Mutations in a nanobody modeled against a CGNR zinc finger protein

Target, a zinc finger CGNR domain-containing protein from Pseudomonadota: MSTDLRPYPEPFLLGGHLAMDFLNSIEKPHIPATECLRDGEGLVRWLHLAGAIGAQDAERLRAFGSEALERTAERARGLREWFRDKLSRQRELGASALPATSLQPLREVLAEGEWYFELEENLQAGDGSHHPVVVEKVRWTSADQALQPVARAIAELLEREDLLRVKHCDGQDCSIIFIDRTKANKRRWCSMALCGNRAKIATHRARPGAHS

Starting nanobody, numbered sequentially along the chain: EVQLLESGGGLVQAGDSLRLSCAASGRNFEYYNSGWFRQAPGKEREFVAAISALDGSTYYADSVKGRFTISRDNAKNTVYLQMNSLKPEDTAIYYCAAGLGNPDDDLSDEDVYEYWGQGTQVTVSS

All structures and binding effects described here were computed, and none was measured in an experiment.

(1) The first candidate introduced L100F into CDR3 of the starting nanobody, which served as the template (the best design so far). L100 lay against target L14, R187 and S191 and made a backbone hydrogen bond with target M192. Predicted binding was greatly reduced, and the mutation was discarded. No reliable binding pose emerged. Phenylalanine is hydrophobic like leucine, but its rigid ring may have been too bulky for this space.

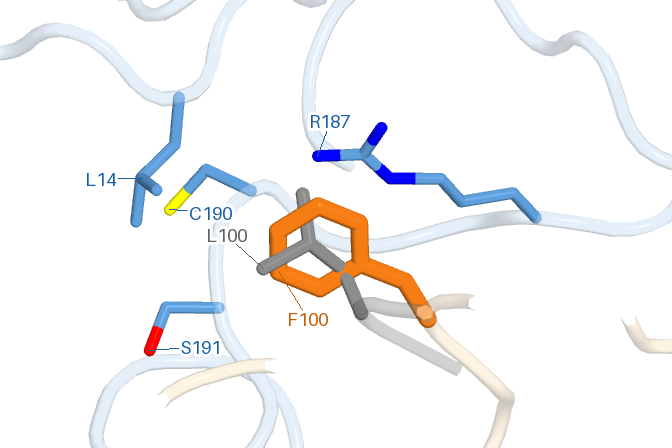
L100F near target L14, R187 and S191, with the old side chain in gray, the new one in orange and target residues in blue. Dashes in these pictures mark polar contacts in a single prediction; a bond that most other predictions lack is treated as absent in the text.

(2) L100Y changed the same leucine and was paired with Y115L, at a CDR3 tyrosine that rested on target R181. The pair sharply reduced predicted binding and was dropped. Again the nanobody could not be placed with confidence. A poor fit for an aromatic ring at position 100 would be consistent with candidate 1, although Y115L may have contributed.

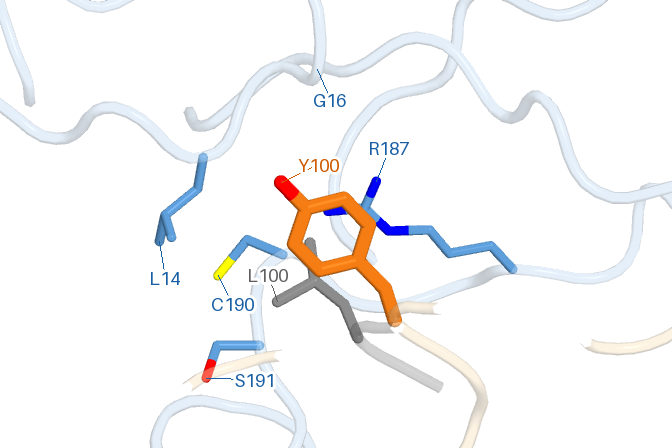
L100Y with target L14, G16, R187 and S191.

(3) E114D shortened an acidic CDR3 side chain. E114 touched target R181, T182 and R187, formed a salt bridge with R187 and a hydrogen bond to the R181 backbone, and sat near the like charge of target D180. Predicted binding was improved, and this candidate became the template. D114 kept the salt bridge and the hydrogen bond, remained close to D180 and no longer packed against R187. Aspartate may have provided the same polar interactions with less flexibility to restrain, but the contacts showed no clear reason for the gain.

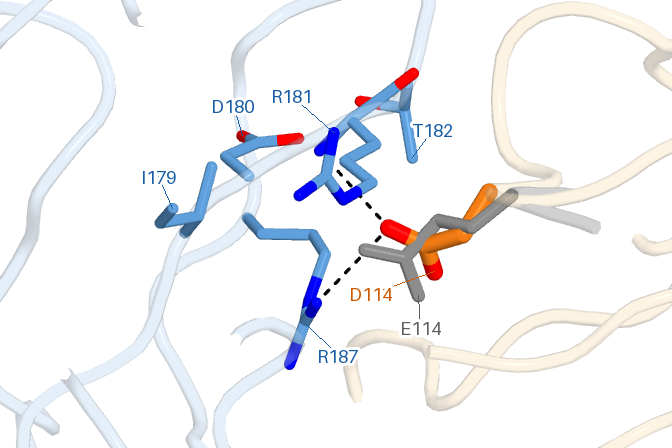
E114D among target D180, R181, T182 and R187.

(4) This candidate combined Y31L in CDR1 with S108Y in CDR3. Y31 lay on target L14 and L194, whereas S108 had no consistent contact with the target. Predicted binding was essentially unchanged, so the template was retained. L31 reached the same leucines and Y108 stayed out of contact, while nanobody Y32 lost its packing with target L14, and D114 its packing with target R181. The leucine patch appeared to accept an aliphatic side chain in place of a ring.

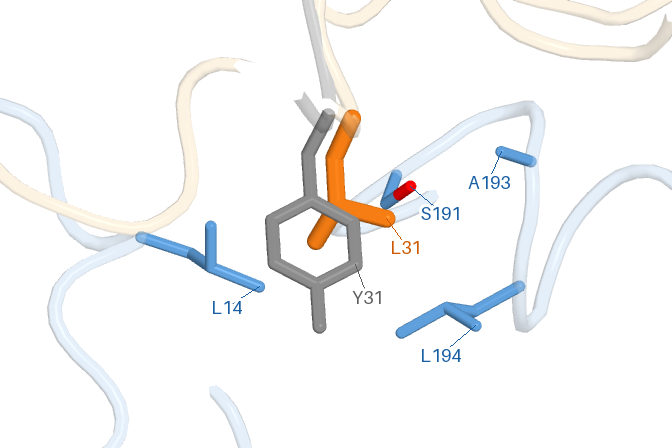
Y31L beside target L14, S191 and L194.

(5) R27W in CDR1 was tested with Y113H in CDR3. In the template, R27 leaned against target L13 and L49, and Y113 only grazed target R181 and T182. A large reduction in predicted binding followed, and neither mutation was kept. W27 and H113 had the same neighbors as the residues they replaced, though nanobody D114 stopped packing against target R181. These small differences did not explain the loss. Removing the positive charge at position 27 may have mattered, since R27 had paired with target E10 in the starting complex.

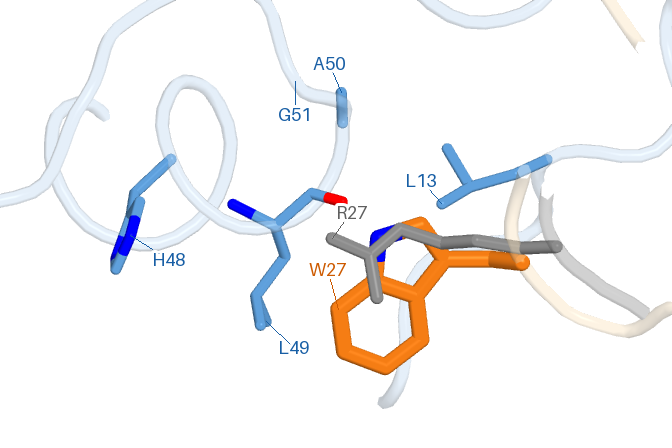
R27W near target L13, H48 and L49.

(6) Y31L, at the tyrosine on target L14 and L194, was next combined with N33F, at a CDR1 asparagine that had no stable target contact. Together they improved predicted binding and were carried into a new template. L31 preserved the leucine contacts, F33 reached target M192, and nanobody N28 gained a hydrogen bond to the backbone of target L13. Nanobody Y32 lost touch with target L14, and D114 gave up its packing and hydrogen bond with target R181. Because Y31L had been part of a neutral pair in candidate 4, the added hydrophobic contact from F33 was a plausible source of the gain, although N33F was never tested alone.

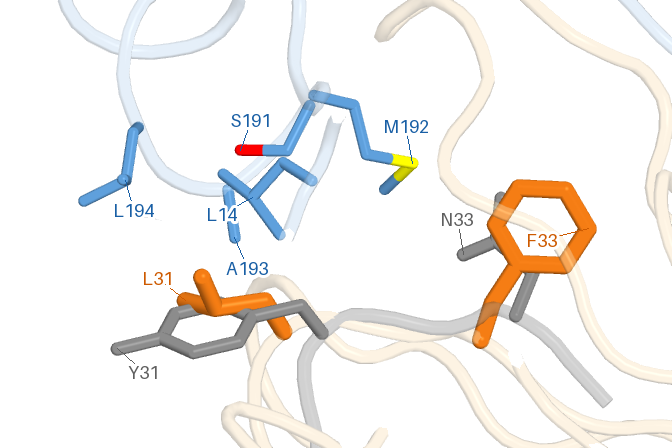
Y31L and N33F with target L14, M192 and L194.

(7) N102D and Y115V both altered CDR3. N102 hydrogen-bonded to the backbone of target K186 and R188 and touched target W189, while Y115 rested on target R181. Predicted binding was strongly reduced, and the template stood. D102 retained only the W189 contact, and V115 did not engage the target steadily. A negative charge may have been poorly suited to a position next to backbone carbonyls, but its effect could not be separated from the lost tyrosine contact.

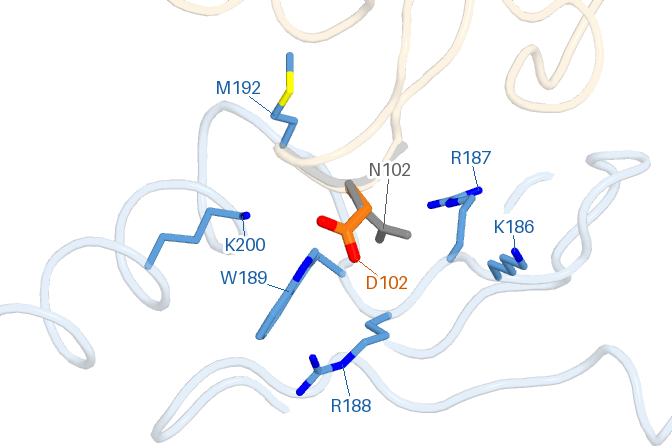
N102D alongside target K186, R187, R188 and W189.

(8) L100S and Y115S placed serines at the leucine contacting target L14, R187 and S191 and at the tyrosine contacting target R181. The candidate showed greatly reduced predicted binding and was set aside. It yielded no dependable pose. Small polar side chains probably could not replace the packing of the originals, though the share of each mutation was unknown.

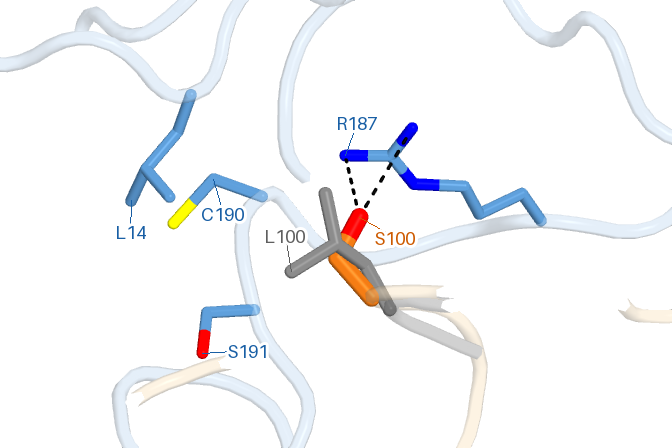
L100S with target L14, R187, C190 and S191.

(9) R27I was paired with L31Y, which restored the starting residue. In this template R27 formed a salt bridge with target E10 and touched target L13 and L49, and L31 lay on target L14 and L194. Predicted binding was markedly reduced, so both mutations were rejected. The modeling did not settle on a pose. Tyrosine had been tolerated at position 31 earlier, which pointed tentatively to R27I: isoleucine has neither the reach nor the charge to pair with E10. A poorer fit of tyrosine alongside nanobody F33 also remained possible.

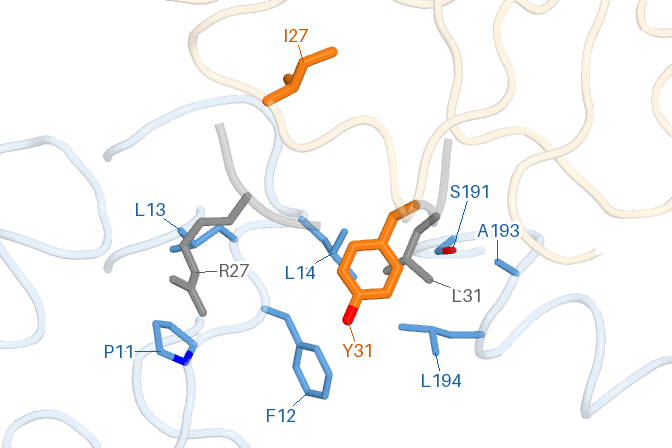
L31Y and R27I, with target F12, L13, L14 and L194.

(10) N102I replaced the asparagine that touched target W189 and hydrogen-bonded to the backbone of target K186 and R188. It was accompanied by S108Y, at the serine without a steady contact. This combination improved predicted binding and became the template. The pose shifted, with I102 lying along target K186 and R187 and Y108 still making no regular contact. Nanobody N28 exchanged its hydrogen bond to the backbone of target L13 for bonds to that of P11 and F12, and the L31 backbone bonded to target S191. Nanobody L100 and G101 lost their backbone bonds with target M192. Isoleucine may have suited the long aliphatic portions of lysine and arginine, allowing CDR1 to settle differently. N102I was thus the likelier contributor, but it was not isolated.

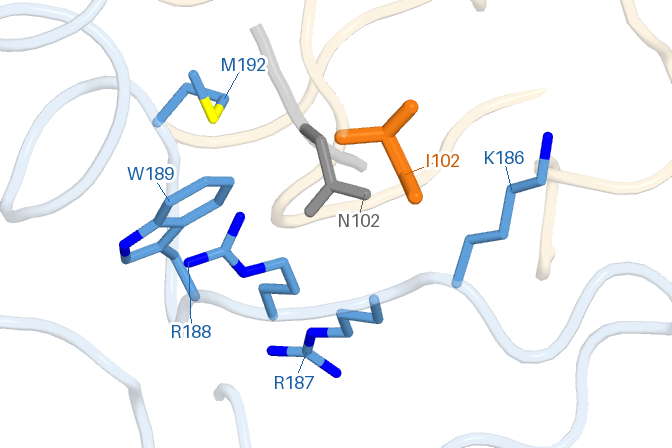
N102I beside target K186, R187, R188 and W189.

(11) L31K was made alone. L31 now touched target F12, L14 and L194, in addition to its backbone hydrogen bond with target S191. Predicted binding was greatly reduced, and leucine was retained. K31 contacted only L14, and nanobody N28 lost both its packing with target F12 and its hydrogen bonds to the P11 and F12 backbone. A charged side chain was probably a poor match for this hydrophobic patch, and the disruption seemed to spread along CDR1.

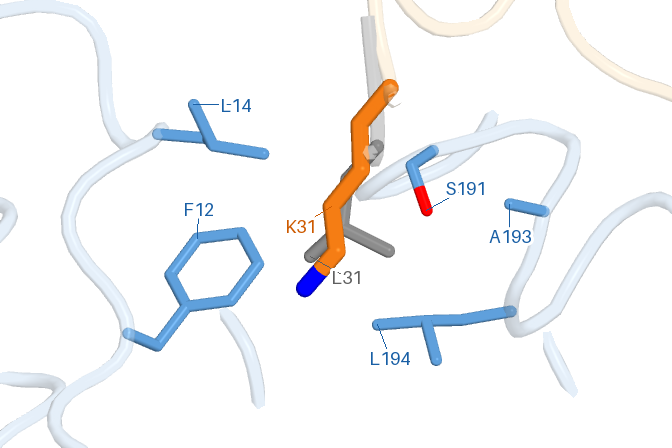
L31K with target F12, L14, S191 and L194.

(12) Y113P and D114W changed adjacent CDR3 residues. Y113 brushed target T182, and D114 lay against T182 near the like charge of target D180. The result was a steep reduction in predicted binding, and the template was kept. No credible pose was found. Proline may have distorted the loop, or tryptophan may have crowded a polar site that had accepted both acidic residues.

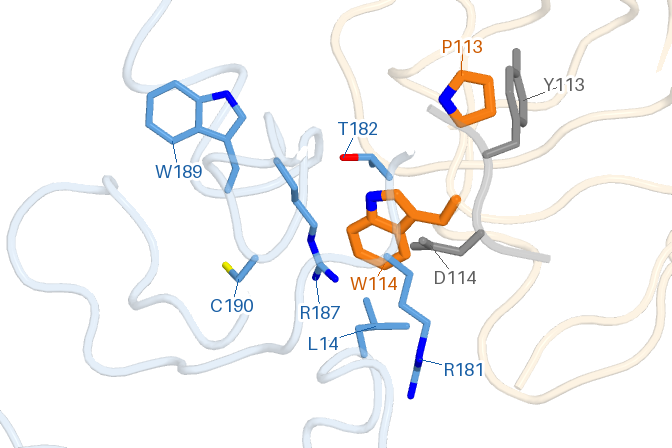
D114W and Y113P near target R181, T182 and R187.

(13) L100W put tryptophan in place of the leucine that, in the shifted pose, contacted target L14 and R187. This mutation alone greatly reduced predicted binding and was not adopted. As with phenylalanine and tyrosine, no well-defined pose resulted, supporting the inference that the site lacked room for a ring.

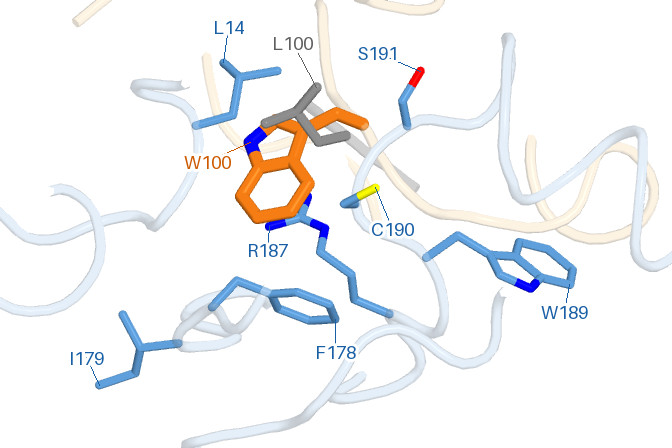
L100W among target L14, R187, W189 and S191.

(14) L100V and Y115F were both conservative mutations. L100 touched target L14 and R187, while Y115 now made only marginal contact with target G16. Predicted binding was much reduced, leaving the template in place. In a shifted pose, V100 contacted R187 and S191 but not L14, and F115 had no stable contact. Nanobody R27 lost target L13, and N28 lost its bonds to the backbone of target P11 and F12. Valine may have been too short to bridge L14 and R187, although a role for the missing tyrosine hydroxyl could not be excluded.

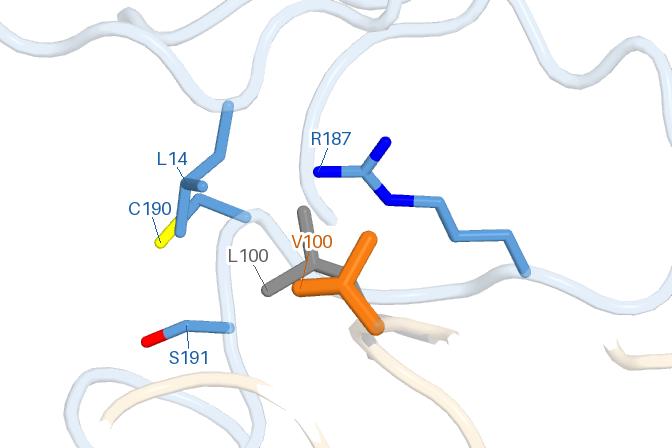
L100V with target L14, R187, C190 and S191.

(15) L31Q changed the leucine on target F12, L14 and L194, and V112T changed a CDR3 valine that lightly touched target T182 and A184. With both present, predicted binding was substantially reduced, and neither was carried forward. The pose moved, and Q31 contacted L14 and hydrogen-bonded to target S191 but lost F12 and L194. T112 remained peripheral. Nanobody P103 gained contact with target R188 and D104 formed a salt bridge with target K200, whereas R27 lost target L13 and L49, and N28 its bond to target P11. As with lysine, a polar residue at position 31 apparently loosened CDR1, and the new interactions did not compensate.

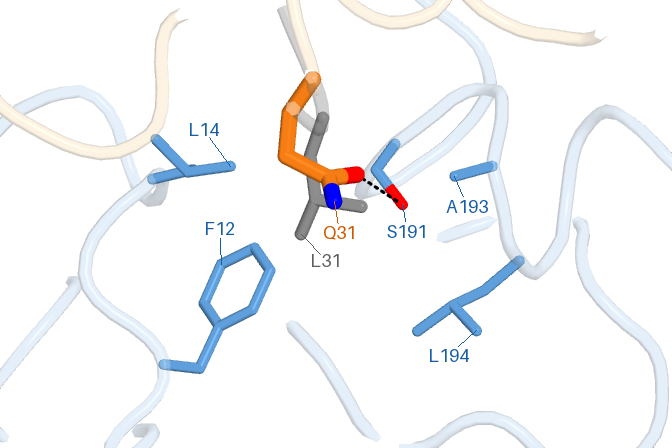
L31Q beside target F12, L14, S191 and L194.

(16) G101R was combined with I102V in CDR3. G101 made a backbone-to-backbone hydrogen bond with target R188, and I102 lay along target K186 and R187. Predicted binding was severely reduced, and the pair was discarded. No trustworthy pose was obtained. Arginine would add bulk and positive charge where the nanobody backbone closely approached a basic target loop, and valine would offer less packing surface, so either could have been responsible.

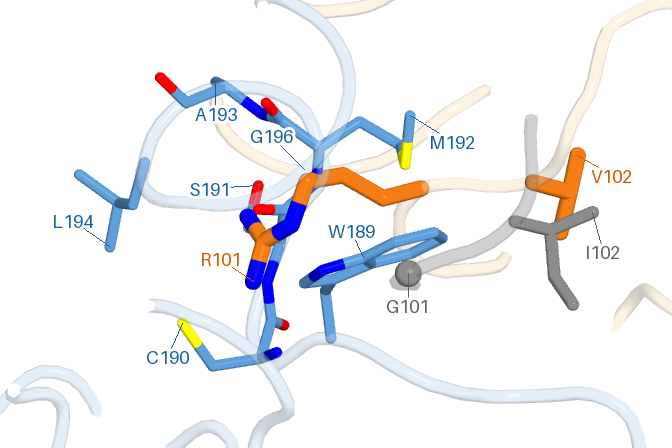
G101R and I102V, overlaid on the template's pose, with target W189, C190, S191 and M192.

The best design was candidate 10, which carried Y31L, N33F, N102I, S108Y and E114D. Its interface was modeled with confidence, and its predicted binding was greatly improved over that of the starting nanobody.

Final sequence: EVQLLESGGGLVQAGDSLRLSCAASGRNFELYFSGWFRQAPGKEREFVAAISALDGSTYYADSVKGRFTISRDNAKNTVYLQMNSLKPEDTAIYYCAAGLGIPDDDLYDEDVYDYWGQGTQVTVSS

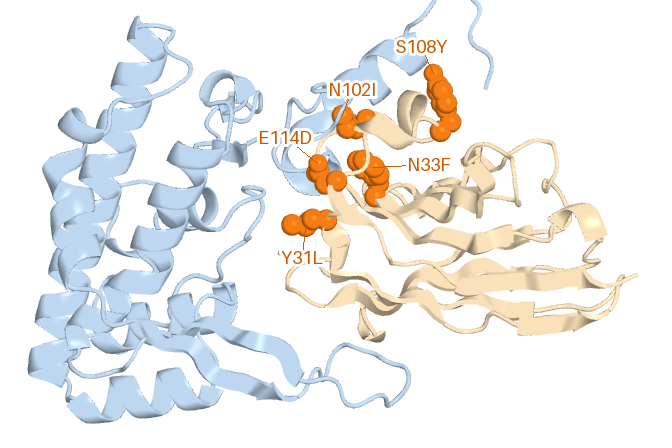
The whole final complex, with the target in pale blue, the nanobody in pale orange and the side chains that differ from the start as orange spheres.

Overall, the predictions favored a nanobody whose CDR1 covered the target's hydrophobic patch while CDR3 followed the target loop from T182 to W189. In CDR1, this meant arginine at position 27 to pair with target E10 and lie on L13 and L49, asparagine at 28 to bond with the P11 and F12 backbone, and a hydrophobic residue such as leucine at 31 against F12, L14 and L194. F33 and Y108 arrived in improved candidates but made no steady contact in the final model, so their roles remained uncertain.

In CDR3, the predictions favored leucine at position 100 between target L14 and R187, glycine at 101 with its backbone bonded to R188, and isoleucine at 102 along K186 and R187. Nanobody P103 against target W189, D111 in backbone pairing with target K183 and A184, and a short acidic residue at 114 beside target T182 completed the interface. The clearest changes to avoid were aromatic rings at position 100 and lysine at 31. Smaller residues at 100, glutamine at 31, aspartate or valine at 102, bulky residues at 101 or 114, and replacement of R27, Y113 or Y115 were also disfavored, though only in combination with other mutations.